A phenylalanine sits exposed on a helix of Mini-ribonuclease 3 from Abyssicoccus albus, a greasy ring among polar and charged neighbors. This surface is the target of an 88-residue helical minibinder.

Target sequence: MNEYNILTLAFMGDSVYDLYVRHHVIKSLKAKPNALQREATIYVSAKSQSKTAQYLIDSNFLNEDELDIFKRGKNAKIHSKAKNASVMDYRMSTGFEAVLGSLYMSHQIERLEQIVIHSIEYVEQEVK

Starting binder: QRELSKEEIITILYFGRKAEKNLYDEDAEKFENMSEEERIEKIAYLAAEIMSYFFYGGGPGEGGTIEEFEQLYNDSLRVLREQARANQ

In silico complex, binder last:
Amino acid sequence: MNEYNILTLAFMGDSVYDLYVRHHVIKSLKAKPNALQREATIYVSAKSQSKTAQYLIDSNFLNEDELDIFKRGKNAKIHSKAKNASVMDYRMSTGFEAVLGSLYMSHQIERLEQIVIHSIEYVEQEVK
Amino acid sequence: QRELSKEEIITILYFGRKAEKNLYDEDAEKFENMSEEERIEKIAYLAAEIMSYFFYGGGPGEGGTIEEFEQLYNDSLRVLREQARANQ
């Protein structure tokens, strides 16, 4: 179990996902000239990560520990004044990145890569 | 100026990155043509909006008071400006 605050884990996961996505975009040669960053956005936007996270959940790809970390990221609080309104895509994105950050910080690199590869494959299928 | 905790700074940096990606996703050319100062201000404002929705349940003045939103924005602006100076 990680000793880090859940938003610290999300902060790490944001960078981890960027790394793998950039590697994918460069390796696949899909990027147009001067468009590498725009191509990466297809994967790393909050909207894309929200759909990806929902897919991983609906397909039972995440185990119980990962789901717990996801829910903690999705519902993270600081100076809490709980209200009805929410920005669901940012909440789902935070949960997704918390899972990746948790796996990275706990040195579960093989599992991290399984989730990332499956996530990239999902996004590729949605672009079609 | 109030002292921000490590957790508050990390939170601002995190939502700053999400805000930046959103601004870039919406109009990359416009964002790329902004000055660094204008980018920081836009990122801080959007980060504060996202945090207002995330933590207070609504936009400026709706989820929390206008004063609470202004605090989020000012804290975000300070943190992001300090980050920019550290990267020089």

Every structure and binding effect here comes from computation, and none from measurement. Each design is made from, and compared with, the reference, meaning the best binder so far. Target residues are always identified as such; all others belong to the binder.

Q: Leu13, in helix 1, rests on target Phe11, and Phe55, in helix 3, on target Leu7. How does L13Y/F55M change predicted affinity?

A: It probably leaves it about unchanged, and the starting binder remains the reference. The variant cannot be placed reliably on the target, so what the new side chains touch is unknown.

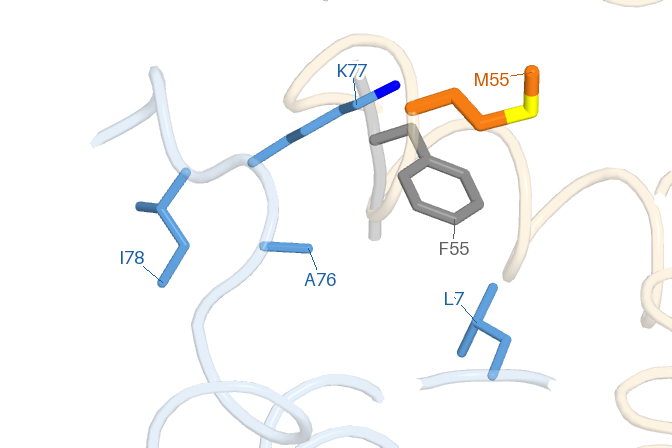
F55M beside target Leu7, Ala76, Lys77 and Ile78, with the old side chain gray, the new one orange and target residues blue. In every panel, a dashed line is a polar contact in that particular model; the text goes by what most predictions agree on, which may be fewer bonds.

Q: Glu8, in helix 1, makes no lasting contact with the target. Will E8L let the binder engage more strongly?

A: No, about as strongly, by prediction, so it is not kept. Leucine finds no partner either, and Phe54 slips off target Thr94. A greasy side chain presumably gains little with nothing to cover.

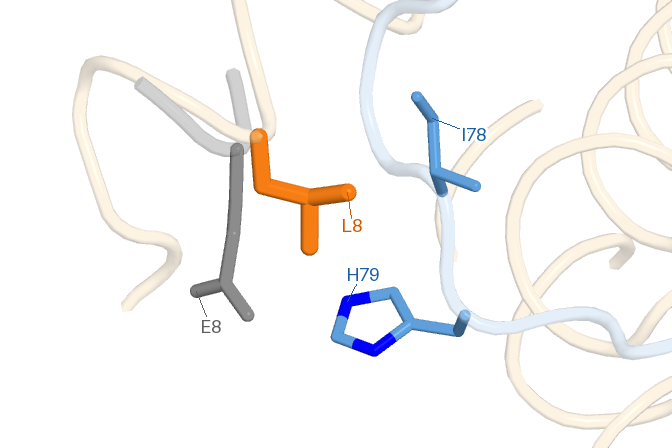
E8L with target Ile78 and His79.

Q: Glu68, in helix 4, also lacks a steady partner on the target. Assuming E68Y were built, would it beat the reference?

A: Most likely, yes, and it becomes the reference. Tyr68 forms no lasting contact, though Tyr56 now leans on target His79. Any benefit seems indirect.

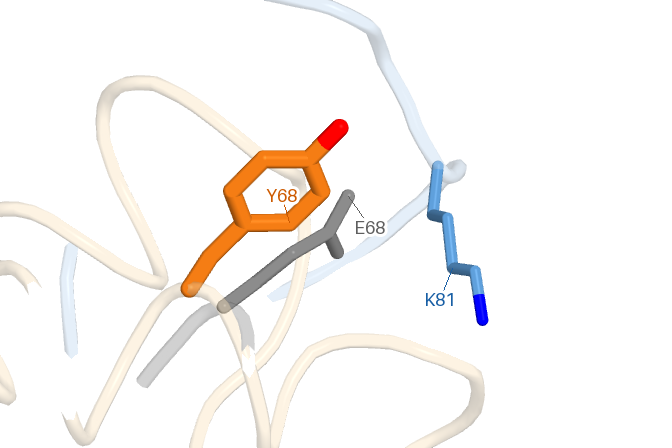
E68Y with target Lys81.

Q: Lys21, in helix 1, forms salt bridges with target Asp14 and Asp18 and lies against target Val44. Is binding enhanced by K21E?

A: No, predicted binding is diminished, and lysine stays. No trustworthy pose emerges, but a carboxylate facing aspartates would be expected to turn attraction into repulsion.

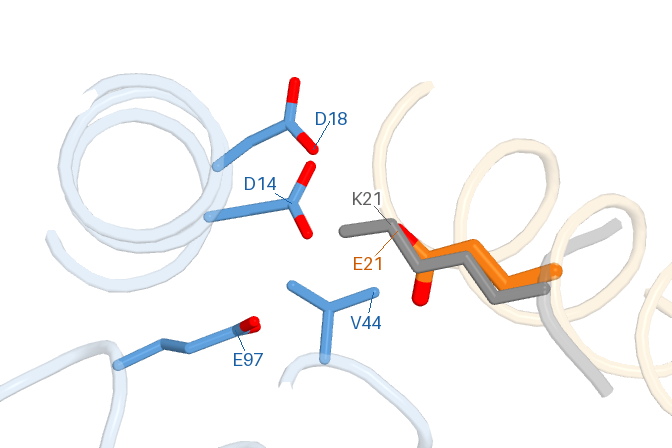
K21E with target Asp14, Asp18, Val44 and Glu97.

Q: Tyr14, in helix 1, nestles against target Ala10, Phe11, Asp14 and Thr94, and hydrogen-bonds to target Thr94 and Glu97. What does Y14R do to affinity?

A: It probably lowers it sharply, and is dropped. The pose is uncertain. Arginine might seem suited to the nearby acids, but it likely cannot replace a rigid ring that fills a partly nonpolar hollow and positions a hydroxyl.

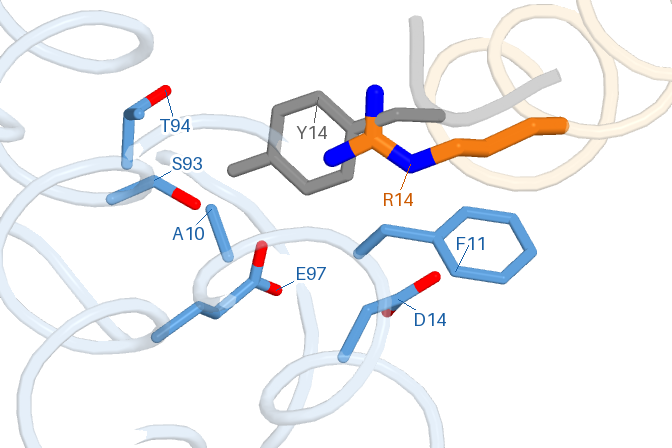
Y14R with target Ala10, Phe11, Asp14, Thr94 and Glu97.

Q: Thr11, in helix 1, only grazes target Leu7. Will T11D make the binder hold on more strongly?

A: Yes, more strongly in the prediction, giving a new reference. Asp11 forms a salt bridge with target Lys77, and Glu7 gains a hydrogen bond to target Asn5, while Phe54 leaves target Ala76. The gain plausibly comes from giving that loop lysine an opposite charge.

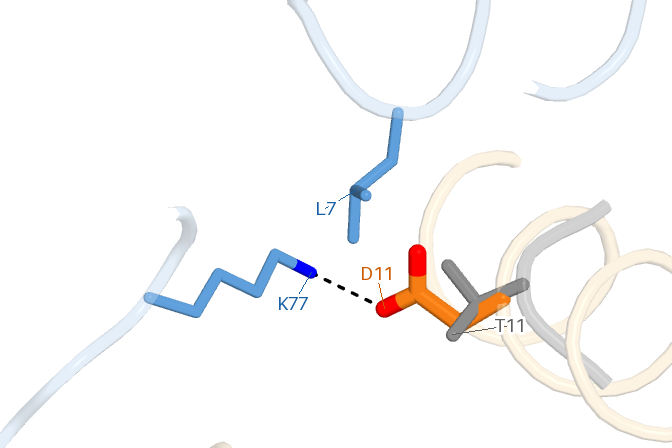
T11D with target Leu7 and Lys77.

Q: In helix 3, Phe54 lies against target Tyr90, Arg91 and Thr94, while Phe55 touches target Lys77 and shares a backbone hydrogen bond with target His79. If F54V/F55P were built, would it outdo the reference?

A: Probably not; it would fall short, so both phenylalanines stay. Val54 touches only target His79, Pro55 loses steady contact, and Lys21 loses its bridge to target Asp18. Valine covers less surface and proline cannot donate a backbone hydrogen bond, so either could be responsible.

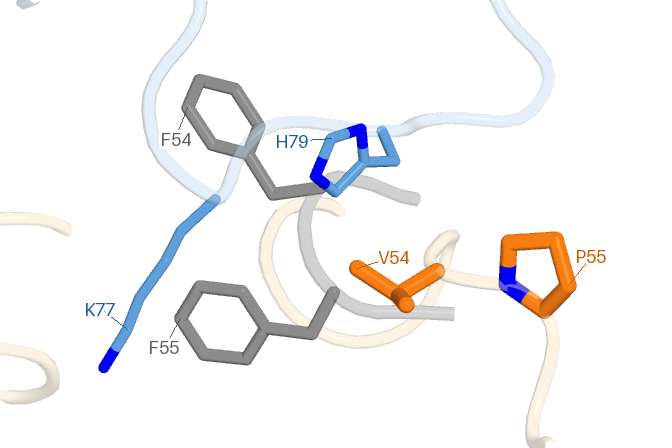
F54V/F55P with target Lys77 and His79, the old binder overlaid on the new pose.

Q: In helix 1, Gly16 has no regular target contact, and Asn22 touches and hydrogen-bonds to target Tyr90. Does G16A/N22E enhance binding?

A: Yes, computed binding is enhanced, and both substitutions carry forward. Ala16 stays off the target, and Glu22 still hydrogen-bonds to target Tyr90. Glu7 gains a bridge to target Lys77, and Lys21 trades target Asp18 for target Glu97 and the backbone of target Val44. Arg17 and Lys18 give up some contact. Alanine may steady the helix better than glycine, but neither substitution is tested alone.

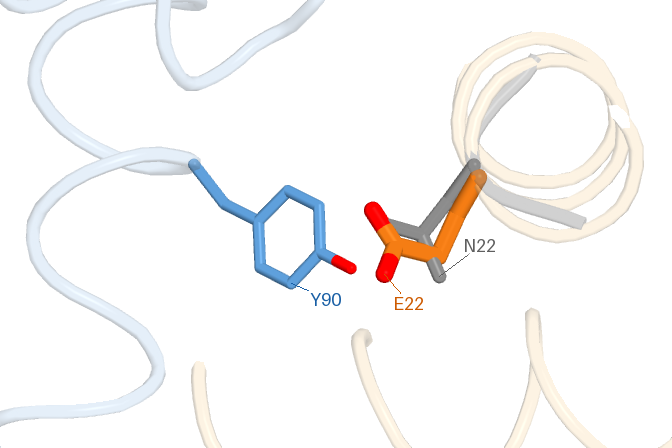
N22E with target Tyr90.

Q: Glu7, in helix 1, pairs with target Lys77. Phe55 lies against target Leu7 and Lys77, with its backbone bonded to target His79. How does E7D/F55L affect affinity?

A: It probably lowers it greatly, and the reference stands. Asp7 loses the salt bridge and merely brushes target Asn5 and Thr8. Leu55 keeps only target Lys77, and Tyr56 leaves target His79. Aspartate may be too short despite its charge, though the lost ring could matter as well.

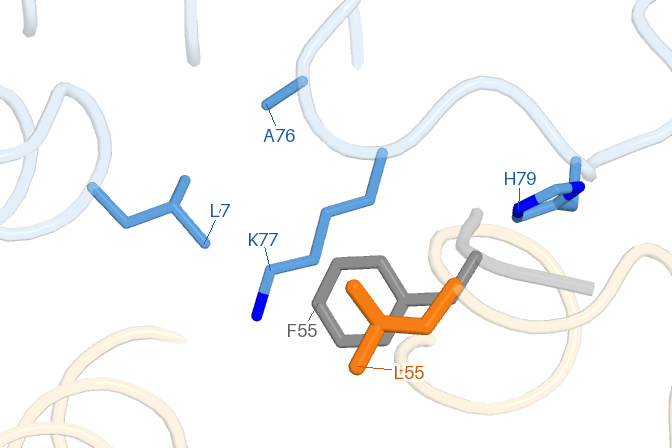
F55L with target Leu7, Ala76, Lys77 and His79.

Q: In helix 1, Ile10 touches target Phe11, and Asp25 touches target Thr41. Will I10V/D25L engage the target more strongly?

A: No, less strongly, according to the model, and neither is kept. Both new residues retain the old partners, so the contacts do not explain the decline.

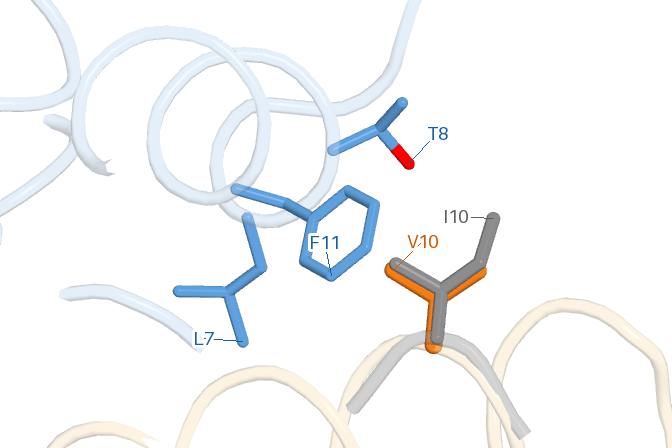
I10V with target Leu7, Thr8 and Phe11.

Q: Arg17, in helix 1, forms a salt bridge with target Asp14. Supposing R17E were made, would it beat the reference?

A: Probably not; it would fall far short, and arginine stays. Glu17 puts negative charge beside target Asp14 and Asp18, and Lys21 loses its links to target Glu97 and the target Val44 backbone. Repulsion likely unsettles the neighboring network too.

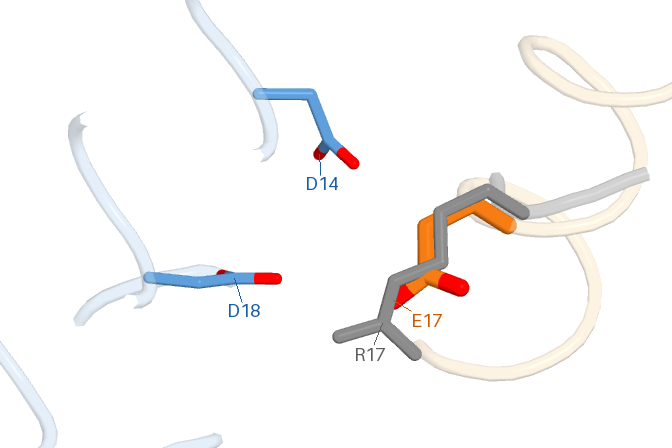
R17E with target Asp14 and Asp18.

Q: Asp25 rests on target Thr41, while Tyr68 has no steady target contact. Is binding improved by D25E/Y68E?

A: Yes, it is predicted to improve, and this becomes the reference. Glu25 keeps target Thr41 and adds a hydrogen bond to target Ser45. Lys18 gains one to the backbone of target Tyr90, although Phe54 sheds some contacts. The longer reach of Glu25 is a plausible cause, but it is not isolated. Position 68 returns to glutamate, still without a partner, so the tyrosine appears dispensable here.

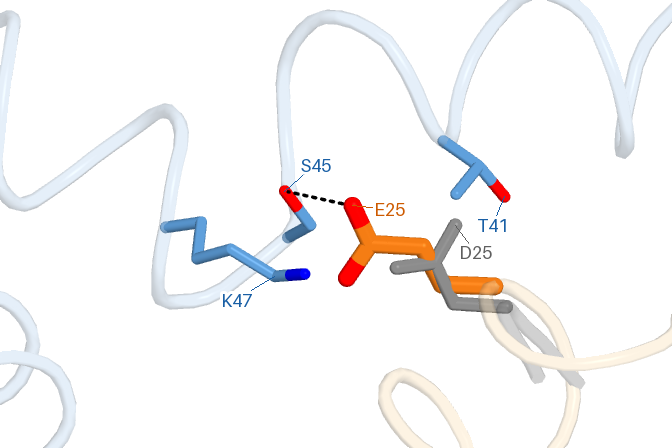
D25E with target Thr41, Ser45 and Lys47.

Q: Arg17 now bridges target Asp14 and Asp18, and Glu25 meets target Thr41 and Ser45. How does R17Y/E25Y change affinity?

A: It probably lowers it steeply, so both are discarded. There is no dependable pose to inspect. Tyrosine, like glutamate before it, removes the positive charge at 17, though a bulky ring at 25 may share the blame.

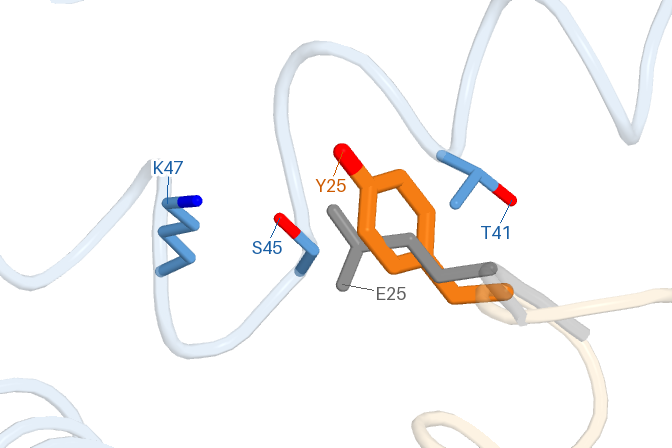
E25Y with target Thr41, Ser45 and Lys47.

Q: Lys21 bridges target Asp14 and Glu97, touches target Val44 and hydrogen-bonds to its backbone. Glu22 now just skims target Tyr90. Will K21Q/E22R give a stronger grip?

A: No, a far weaker one is predicted, and the reference is unchanged. Gln21 keeps only its packing against target Val44. Arg22 hydrogen-bonds to target Tyr90 and Lys18 picks up target Asp14, apparently without compensating. Together with K21E, this suggests that position 21 needs positive charge.

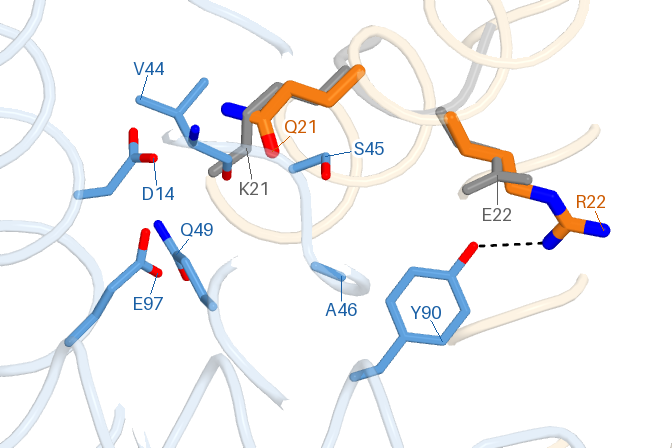
K21Q/E22R with target Asp14, Val44, Tyr90 and Glu97.

Q: Tyr14 sits against target Ala10 and Phe11 and hydrogen-bonds to target Thr94 and Glu97, while Glu25 touches target Thr41 and bonds to target Ser45. Were Y14F/E25F built, would it surpass the reference?

A: Probably not; it would trail far behind, and is set aside. Phe14 keeps most of the packing, and Phe25 lies on target Thr41 and Ser45, but neither side chain can hydrogen-bond. Leu13 also leaves target Phe11. Stranding the polar partners of Tyr14 is a likely cost, though it cannot be separated from the change at 25.

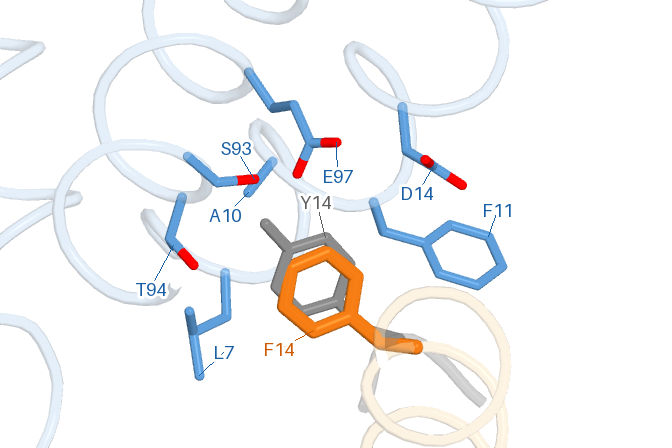
Y14F with target Ala10, Phe11, Thr94 and Glu97.

Q: Lys6, in helix 1, makes no lasting target contact, and Ala28, in helix 2, touches target Arg38. Is binding enhanced by K6L/A28F?

A: Yes, modelled binding is enhanced, and both are kept. Leu6 stays clear of the target, while Phe28 spreads over target Gln37 and Arg38. Glu29 replaces Glu32 in bridging that arginine, Tyr24 moves off it, and Tyr14 gains target Leu7. A ring lying along these long side chains could explain the gain, although K6L may contribute.

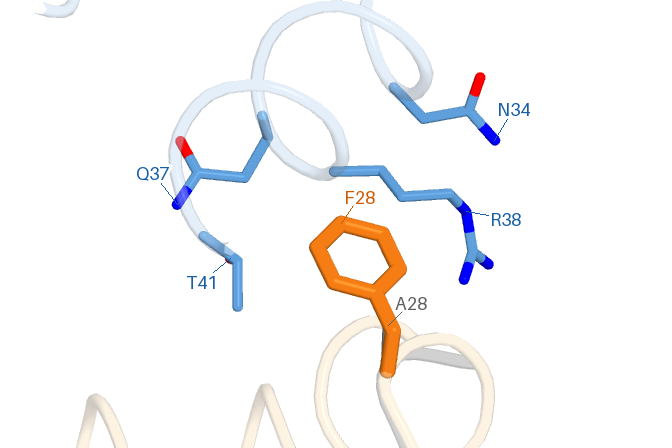
A28F with target Asn34, Gln37, Arg38 and Thr41.

This design is the best overall. It carries K6L/T11D/G16A/N22E/D25E/A28F, has a confidently modelled interface, and is predicted to bind far better than the starting binder.

Final binder: QRELSLEEIIDILYFARKAEKELYEEDFEKFENMSEEERIEKIAYLAAEIMSYFFYGGGPGEGGTIEEFEQLYNDSLRVLREQARANQ

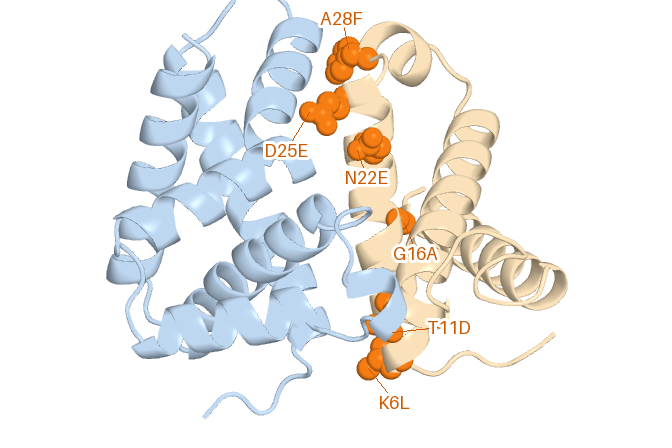
The whole final complex, with the target pale blue, the binder pale orange and side chains that differ from the start as orange spheres.

What, then, does this target want? The predictions favor an interface carried mainly by helix 1. Tyr14 supplies both a ring beside target Phe11 and a hydroxyl for target Thr94 and Glu97, with nonpolar Ile10 and Leu13 helping to cover that phenylalanine. Positive side chains at 17 and 21 answer target Asp14, Asp18 and Glu97, while Lys18 hydrogen-bonds alongside.

Around this center, the predictions favor Glu7 and Asp11 facing target Lys77, a glutamate at 25 reaching target Ser45, and an aromatic ring at 28 over target Gln37 and Arg38. From helix 3, Phe54 covers target Val87, Tyr90 and Arg91, and Phe55 lies against target Lys77.

Above all, they argue against acids at 17 or 21 and against replacing Tyr14. On evidence from paired substitutions only, they also disfavor neutral residues at 17 or 21, hydrophobic ones at 25, shorter ones at 7, 10 or 54, and proline or leucine at 55.